Engineer: What is the target?

Analyst: A globin domain-containing protein from Vibrionales, possibly just one domain of it. The site is largely helical, mixing hydrophobic side chains with polar and charged ones.

Engineer: The target sequence is MKPNELFYESFERCRIDQEFLESFLADFCEHNPRFSERFEKIGLEQQTKMLKASIILIHNSAGLSSVRNSVKKLGKRHKDLGMDISEQELNEWFNSLLNTVKKYDPHYNEQVEQAWAETLDAGLKIMKQECVVPHPVNQ

The starting minibinder, 73 residues long, is NKRLELILLVLQIVIDDAKVPKAKAKLEYAYSQVKYVYDNIDLTSPRDTKRTIESALIVAIDYHAKYFVPSII

The predicted pose of the binder on its target:
């Protein structure tokens, strides 16, 4: 089965409903506590709505090069807002997404995991290039 | 087509949140174009399907980038 077909089938099985999205945010905040206050200020309903929209929008960067310019604008918006998001935090965002897919997809396997990774890779690379500020080398 | 279904879904999410009348109208037009392709997929060339998808996604992403205040993405 093609990777994009595996992705769409997994996406449908996960439902990407309120329960899925709240579990995802909880996993992310457990590993990245600085975001807990920000999520509380915006509210769970708005956060889960934005999260679902972002997942759908970002995956379309794969195979649609004309869409990538718009994703660059999204990443630049994050930088212009002073979000101060690191590459590590974007990696942890994706890892929390995969943890949640593993929890909610009854057919989860290595091929499904790879399909999510490959499908979102192009959009996440753009976000890392456009919204991440350089960090000083620290220990 | 599952991609088209997800594009209609994300357009509806953004339309429901839209507060600026001109931006909402632009999103609703994009939705109608994708809906037409979805309902007439056997009559629509792959090239025209791709162009409709690209146009709609650009409108949705540009709205998202302009009007949403993200928490992380």
């Amino acid at each position: 089965m093609k990777p994009n077909e595996l992705f769409y089938e997994s996406f449908e099985r996960c439902r990407i409903d309120q329960e899925f999205l709240e579990s995802f945010l909880a996993d992310f905040c457990e590993h990245n506590p600085r975001f807990s206050e920000r999520f509380e200020k915006i509210g769970l309903e708005q956060q889960t709505k934005m999260l679902k929209a972002s997942i759908i929008l970002i995956h379309n960067s794969a195979g649609l090069s004309s869409v990538r310019n718009s994703v660059k604008k999204l990443g630049k918006r994050h930088k212009d807002l002073g979000m101060d998001i690191s590459e590590q935090e974007l990696n942890e965002w994706f890892n929390s997404l995969l943890n949640t897919v593993k929890k909610y997809d009854p057919h989860y396997n290595e091929q499904v995991e790879q399909a999510w990774a490959e499908t979102l890779d192009a959009g996440l690379k753009i976000m890392k290039q456009e919204c991440v500020v350089p960090h000083p080398v620290n220990q | 087509n599952k991609r088209l279904e997800l594009i209609l879904l994300v357009l509806q999410i953004v339309i429901d949140d839209a507060k600026v009348p001109k931006a909402k109208a632009k999103l609703e037009y994009a939705y109608s174009q994708v809906k037409y392709v979805y309902d007439n997929i056997d009559l629509t060339s792959p090239r025209d399907t791709k162009r409709t998808i690209e146009s709609a996604l650009i409108v949705a992403i540009d709205y998202h980038a302009k009007y949403f205040v993200p928490s992380i993405i």

How does it sit?

Analyst: Its first helix lies along target Tyr8, Phe11 and Ile56, and its third runs from target Leu64 to Arg77. Its C-terminal tail reaches target Phe28, Phe35 and Trp93. All structures and binding outcomes here are predictions, with no affinity measurements behind them.

Engineer: Binder Asp42 sits in a loop, without steady target contact. What does Asp42→Asn do?

Analyst: The variant ranks about the same, and the parent sequence, the best design so far, stays. Asn42 makes no steady contact either, so the charge here probably matters little.

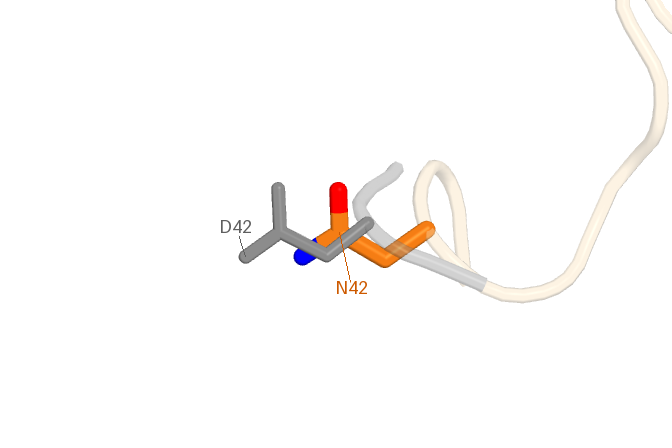
Asp42→Asn, with no target residue near enough to draw; close-ups show old side chains gray, new ones orange and target residues blue. Throughout, dashed lines are the polar contacts of just the one model drawn; the description keeps to bonds found in a majority of the models.

Engineer: In the third helix, binder Leu57 meets target Asn60 and Val67, while binder Ile58 grazes target Ser66 and Ser70. What about Leu57→Phe with Ile58→His?

Analyst: Predicted affinity is lower, so both are dropped. Phe57 adds target Leu57, and His58 hydrogen-bonds to target Ser70, but binder Asp62 loses its bond to that serine and binder Ile61 leaves target Val71. The bulkier pair may disturb neighbouring packing.

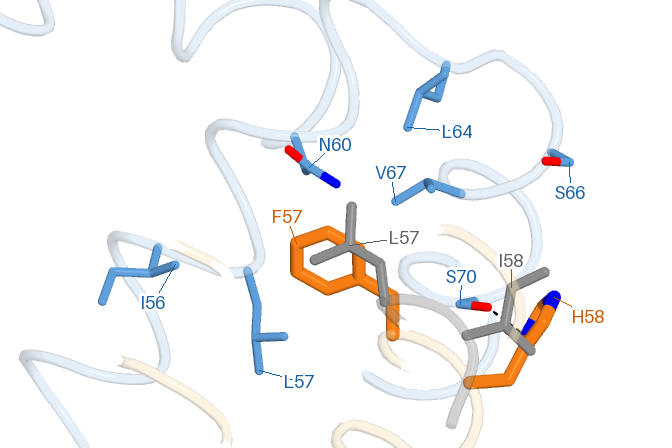
Leu57→Phe and Ile58→His near target Leu57, Asn60, Val67 and Ser70.

Engineer: Ser71, in the binder's tail, touches target Phe39 and hydrogen-bonds to target Gln47. And Ser71→Val?

Analyst: The ranking holds level, and serine stays. Valine contacts target Phe39 and Ile42 and forms a backbone hydrogen bond with target Arg38, perhaps offsetting the lost hydroxyl.

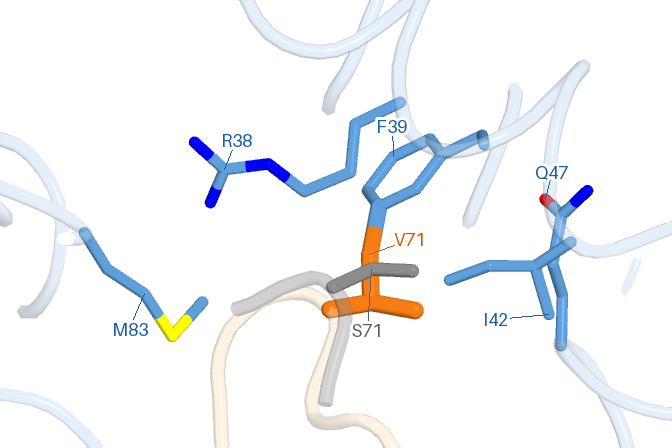
Ser71→Val beside target Arg38, Phe39, Ile42 and Gln47.

Engineer: Binder Ala65, late in the third helix, touches target Leu74 and has a backbone hydrogen bond with target Arg77. How does Ala65→Arg fare?

Analyst: It ranks higher and becomes the parent sequence. Arginine keeps that bond and lies against target Lys73, Leu74 and Arg77. Its long hydrocarbon stem probably covers enough surface to outweigh the nearby positive charges and binder Asp62's lost salt bridge to target Lys73.

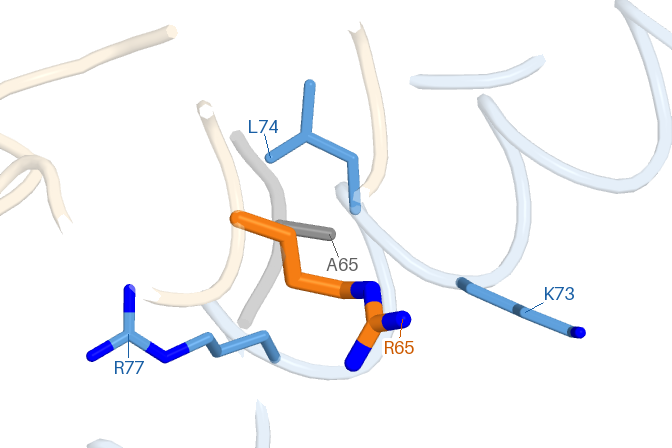
Ala65→Arg against target Lys73, Leu74 and Arg77.

Engineer: The binder's tail residue Phe68 rests on target Gln46 and Met50. What happens with Phe68→Met?

Analyst: Predicted affinity is essentially unchanged, so phenylalanine remains. Methionine contacts target Lys49 and Met50, suggesting that a flexible hydrophobic chain can replace the ring.

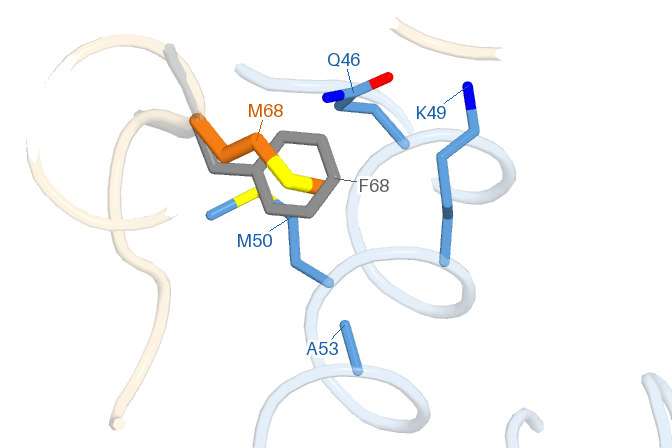
Phe68→Met near target Gln46, Lys49, Met50 and Ala53.

Engineer: Binder Arg65 spans target Lys73, Leu74 and Arg77, and binder Lys66 only brushes that arginine. What of Arg65→Asn with Lys66→Glu?

Analyst: This variant ranks lower and is set aside. Asn65 keeps the backbone bond but loses target Lys73, while Glu66 forms no salt bridge with target Arg77. Shorter reach at 65 may be responsible, though the mutations aren't separated.

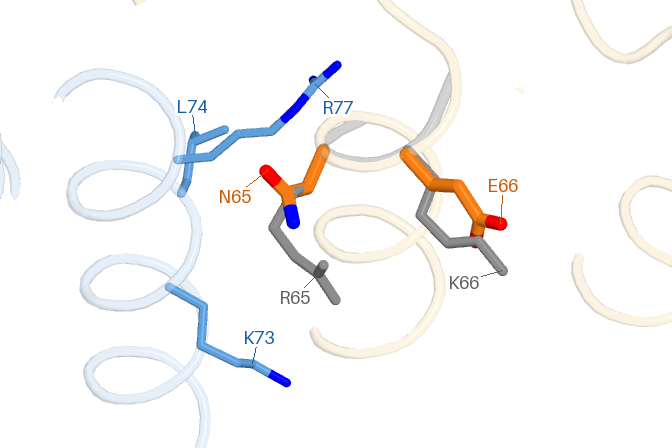
Arg65→Asn and Lys66→Glu beside target Lys73, Leu74 and Arg77.

Engineer: Binder Glu54, in the third helix, touches target Leu64 and Ser66. The binder's terminal Ile73 sits among target Ser54, Ile58, Leu90, Trp93 and Met127. Suppose Glu54→Ala and Ile73→Leu?

Analyst: The ranking hardly moves, and neither is kept. Ala54 makes only faint contact, while Leu73 retains target Leu90, Trp93 and Met127. The pocket seems to accept either aliphatic shape, and the glutamate looks dispensable in this pairing.

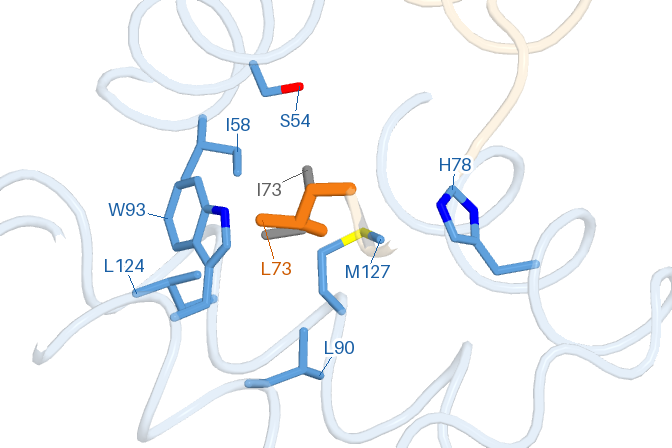
Ile73→Leu among target Ser54, Ile58, Leu90, Trp93 and Met127.

Engineer: Binder Ile13, in the first helix, lies on target Lys49 and Lys52. Binder Ile72 nestles among target Phe28, Phe35, Ile85, Glu89, Leu90 and Trp93. What follows from Ile13→Glu with Ile72→Val?

Analyst: Predicted affinity is far lower, and both are discarded. Glu13 gains a salt bridge to target Lys52 but leaves target Lys49. Val72 keeps the aromatic contacts and adds target Phe39, yet loses target Ile85, Glu89 and Leu90. An underfilled pocket or weaker helix packing could each contribute.

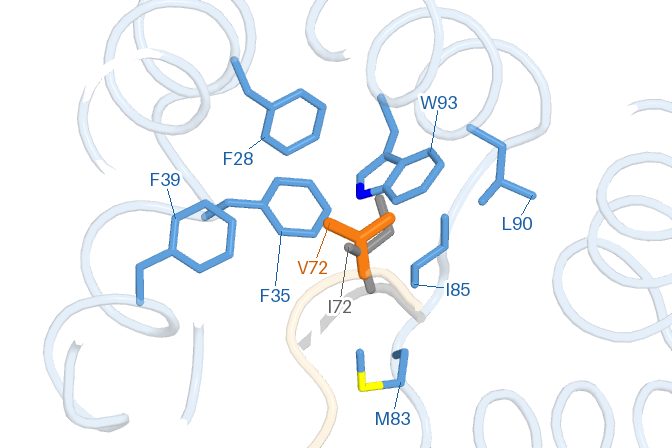
Ile72→Val among target Phe28, Phe35, Ile85, Leu90 and Trp93.

Engineer: With binder Phe68 on target Gln46 and Met50, and binder Ile73 in the pocket by target Trp93, what do Phe68→Asp and Ile73→Lys give?

Analyst: A variant that ranks far lower, leaving the parent sequence in place. Asp68 has no steady contact, and Lys73 merely skims target Ser54, His78 and Met83. Burying a charge is costly, which plausibly explains both withdrawing from hydrophobic surfaces.

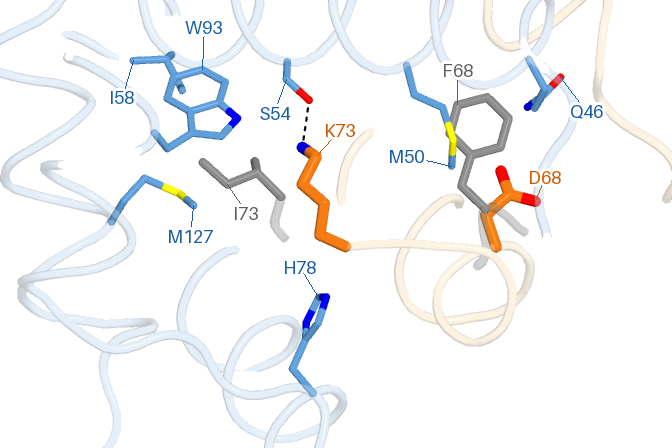
Phe68→Asp and Ile73→Lys near target Met50, Ser54, His78 and Trp93.

Engineer: Binder Val10, in the first helix, contacts target Ala53, Ile56 and Leu57. Binder Ala60, in the third, just reaches that leucine. And Val10→His with Ala60→Asn?

Analyst: Predicted affinity is much lower, so neither carries forward. His10 meets the same target residues, while binder Asn60 has no steady partner. Larger polar groups probably suit this hydrophobic patch poorly, though either mutation could dominate.

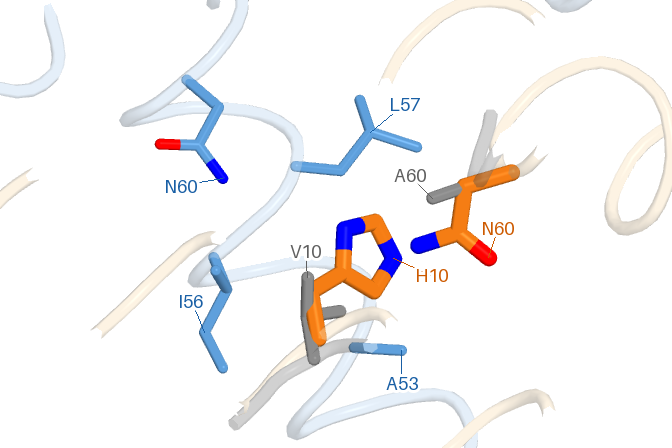
Val10→His and Ala60→Asn near target Ala53, Ile56 and Leu57.

Engineer: Binder His64, in the third helix, hydrogen-bonds to target Ser54 and touches target Leu57. How about His64→Val?

Analyst: It ranks alongside the parent sequence, which keeps histidine. Valine retains the leucine contact without the hydrogen bond, so that bond appears nonessential.

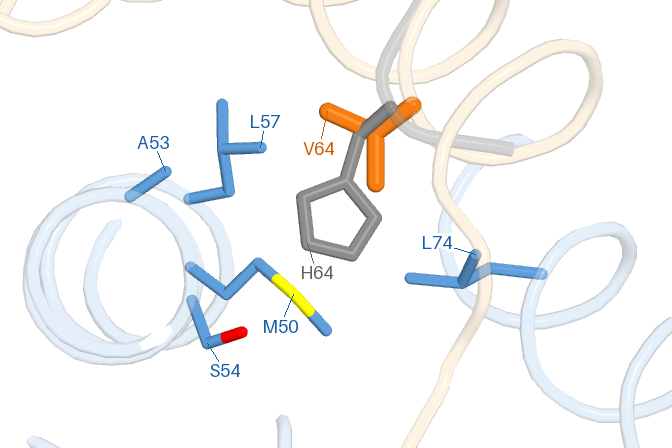
His64→Val beside target Ser54, Leu57 and Leu74.

Engineer: On the same helix, binder Lys50 touches target Leu64, and binder Ile61 touches target Leu57 and Ser70. What comes of Lys50→Arg with Ile61→Leu?

Analyst: Predicted affinity is higher, and both enter the parent sequence. Arg50 keeps the same partner, while Leu61 adds target Val71. Leucine's branching may fit better, and it generally favors helices, but neither mutation can be credited alone.

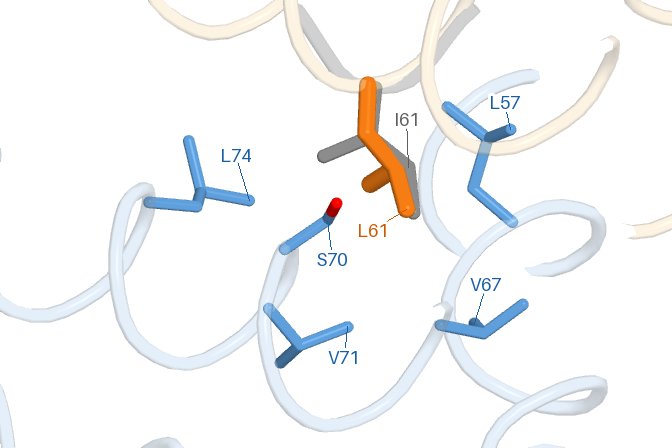
Ile61→Leu among target Leu57, Val67, Ser70 and Val71.

Engineer: Binder Ile58 now rests on target Ser66, and binder Phe68 on target Met50. What about Ile58→Val with Phe68→Arg?

Analyst: The pair ranks lower and isn't adopted. Val58 keeps its contact, and Arg68 touches target Gln46 and Met50. Those contacts don't explain the decline, though charge beside the methionine may be unfavorable.

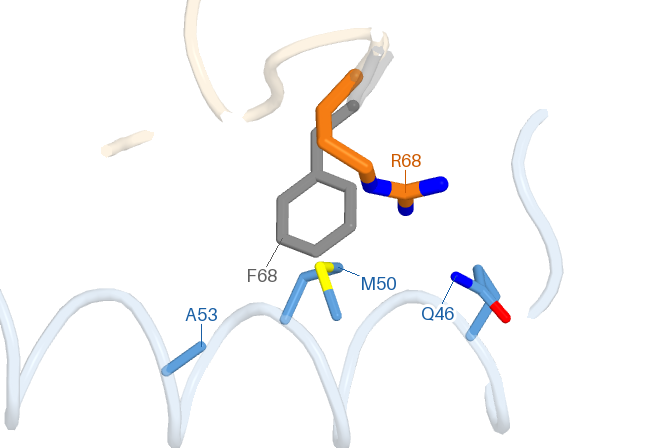
Phe68→Arg near target Gln46, Met50 and Ala53.

Engineer: The binder's tail residue Pro70 lies against target His78, Leu81 and Met83. What does Pro70→Glu do?

Analyst: Predicted affinity stays comparable, and proline remains. Glutamate trades those partners for target Ile42, so the tail may have room to rearrange here.

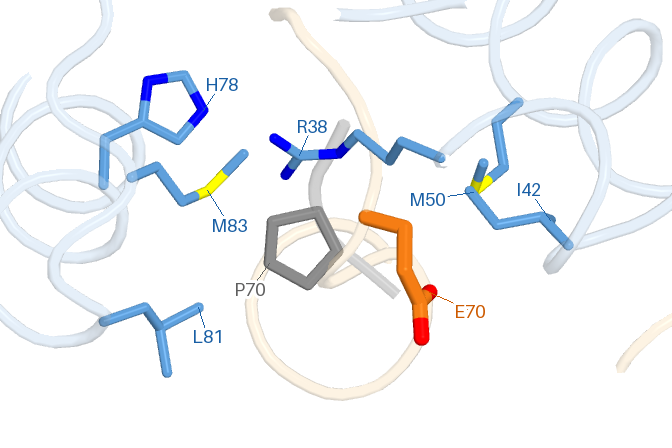
Pro70→Glu near target Ile42, His78, Leu81 and Met83.

Engineer: Binder Phe68 contacts target Met50, and binder Val69 contacts target Ile42. How do Phe68→Trp and Val69→Pro fare?

Analyst: Together they rank higher, giving a new parent sequence. Trp68 covers target Lys49, Met50 and Ala53 and makes a backbone hydrogen bond with target Arg77. Pro69 touches target Ile42 and Met50. The broader ring probably buries more surface, while proline may stiffen the tail.

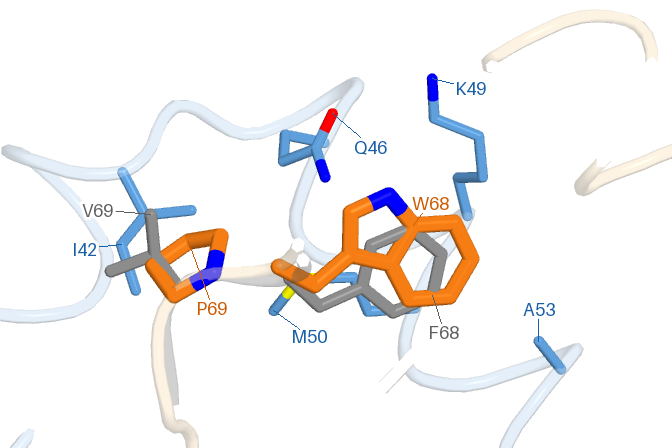
Phe68→Trp and Val69→Pro near target Ile42, Lys49, Met50 and Ala53.

Engineer: With binder Trp68 across target Lys49, Met50 and Ala53, what about Trp68→Asp?

Analyst: Predicted affinity is far lower, so tryptophan stays. Aspartate retains only target Met50 and forms no salt bridge with target Lys49. This lone mutation suggests the position needs hydrophobic bulk, consistent with methionine being tolerated and the earlier charged variants ranking lower.

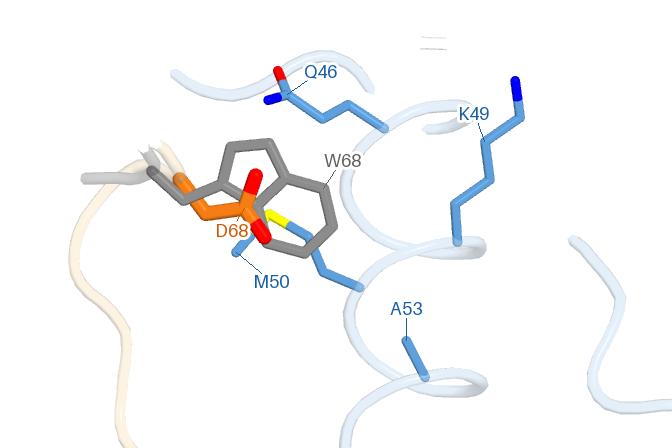
Trp68→Asp beside target Lys49, Met50 and Ala53.

Engineer: In the first helix, binder Leu6 meets target Tyr8 and Phe11, and binder Ile7 grazes target Asn60. What of Leu6→Ile with Ile7→Tyr?

Analyst: The variant ranks lower and is dropped. Ile6 adds target Ile56, while Tyr7 touches target His59 and hydrogen-bonds to target Asn60. Binder Arg3 loses its own bond to that asparagine, so the gain may be just an exchange. The contacts leave the decline unexplained.

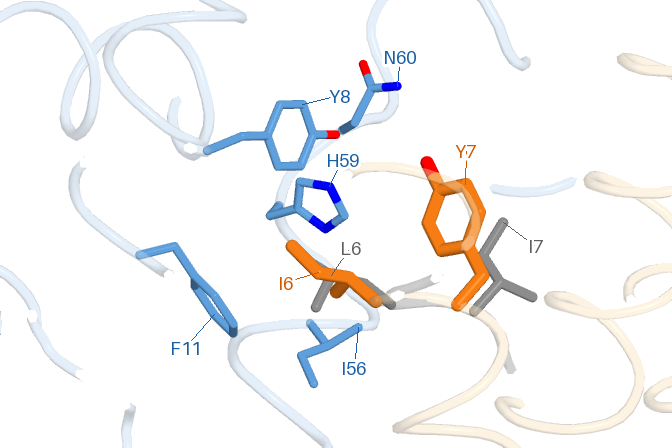
Leu6→Ile and Ile7→Tyr near target Tyr8, Phe11, His59 and Asn60.

Engineer: Binder Leu6 sits on target Tyr8 and Phe11, and binder Leu9 on target Ile56. And Leu6→Met with Leu9→Gly?

Analyst: Predicted affinity is lower, so both leucines remain. Met6 additionally reaches target Phe7, Ile56 and His59, but Gly9 has no steady contact. Glycine removes packing and tends to destabilize helices, which may outweigh methionine's reach.

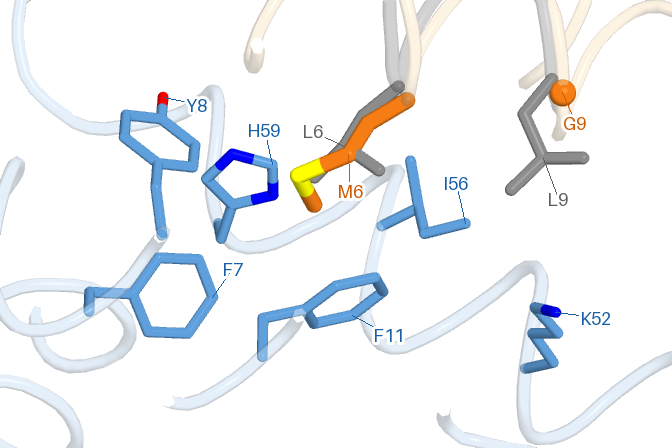
Leu6→Met and Leu9→Gly near target Phe7, Tyr8, Phe11 and Ile56.

Engineer: Which design is best overall?

Analyst: The one carrying Lys50→Arg, Ile61→Leu, Ala65→Arg, Phe68→Trp and Val69→Pro. It ranks far higher than the start, with a confidently predicted interface. Its sequence is NKRLELILLVLQIVIDDAKVPKAKAKLEYAYSQVKYVYDNIDLTSPRDTRRTIESALIVALDYHRKYWPPSII

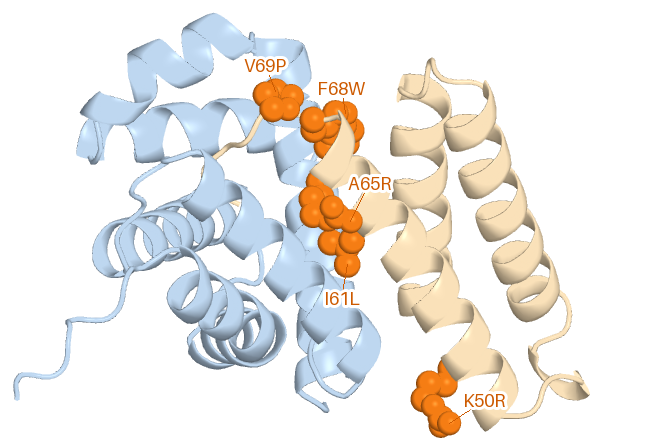
The final complex, target pale blue and binder pale orange, with side chains that differ from the start as orange spheres.

Engineer: What does this target want from a binder?

Analyst: The predictions favor a hydrophobic tail: Trp68, paired with Pro69, over target Met50, then isoleucine at 72 and isoleucine or leucine at 73 in the pocket around target Trp93. On the binder's third helix, they favor long-reaching Arg65 across target Lys73 to Arg77, and Leu61 against target Val71, introduced together with Arg50. On its first, they favor keeping aliphatic Leu6, Leu9, Val10 and Ile13. Binder positions 42, 64, 70 and 71 tolerate the substitutions tried.

They disfavor aspartate at binder position 68 most clearly. Paired mutations also caution against arginine there, lysine at 73, a smaller residue at 72, polar residues at 10 and 13, and glycine at 9. Across these predictions, well-fitted nonpolar packing seems to count for more than an extra hydrogen bond or salt bridge.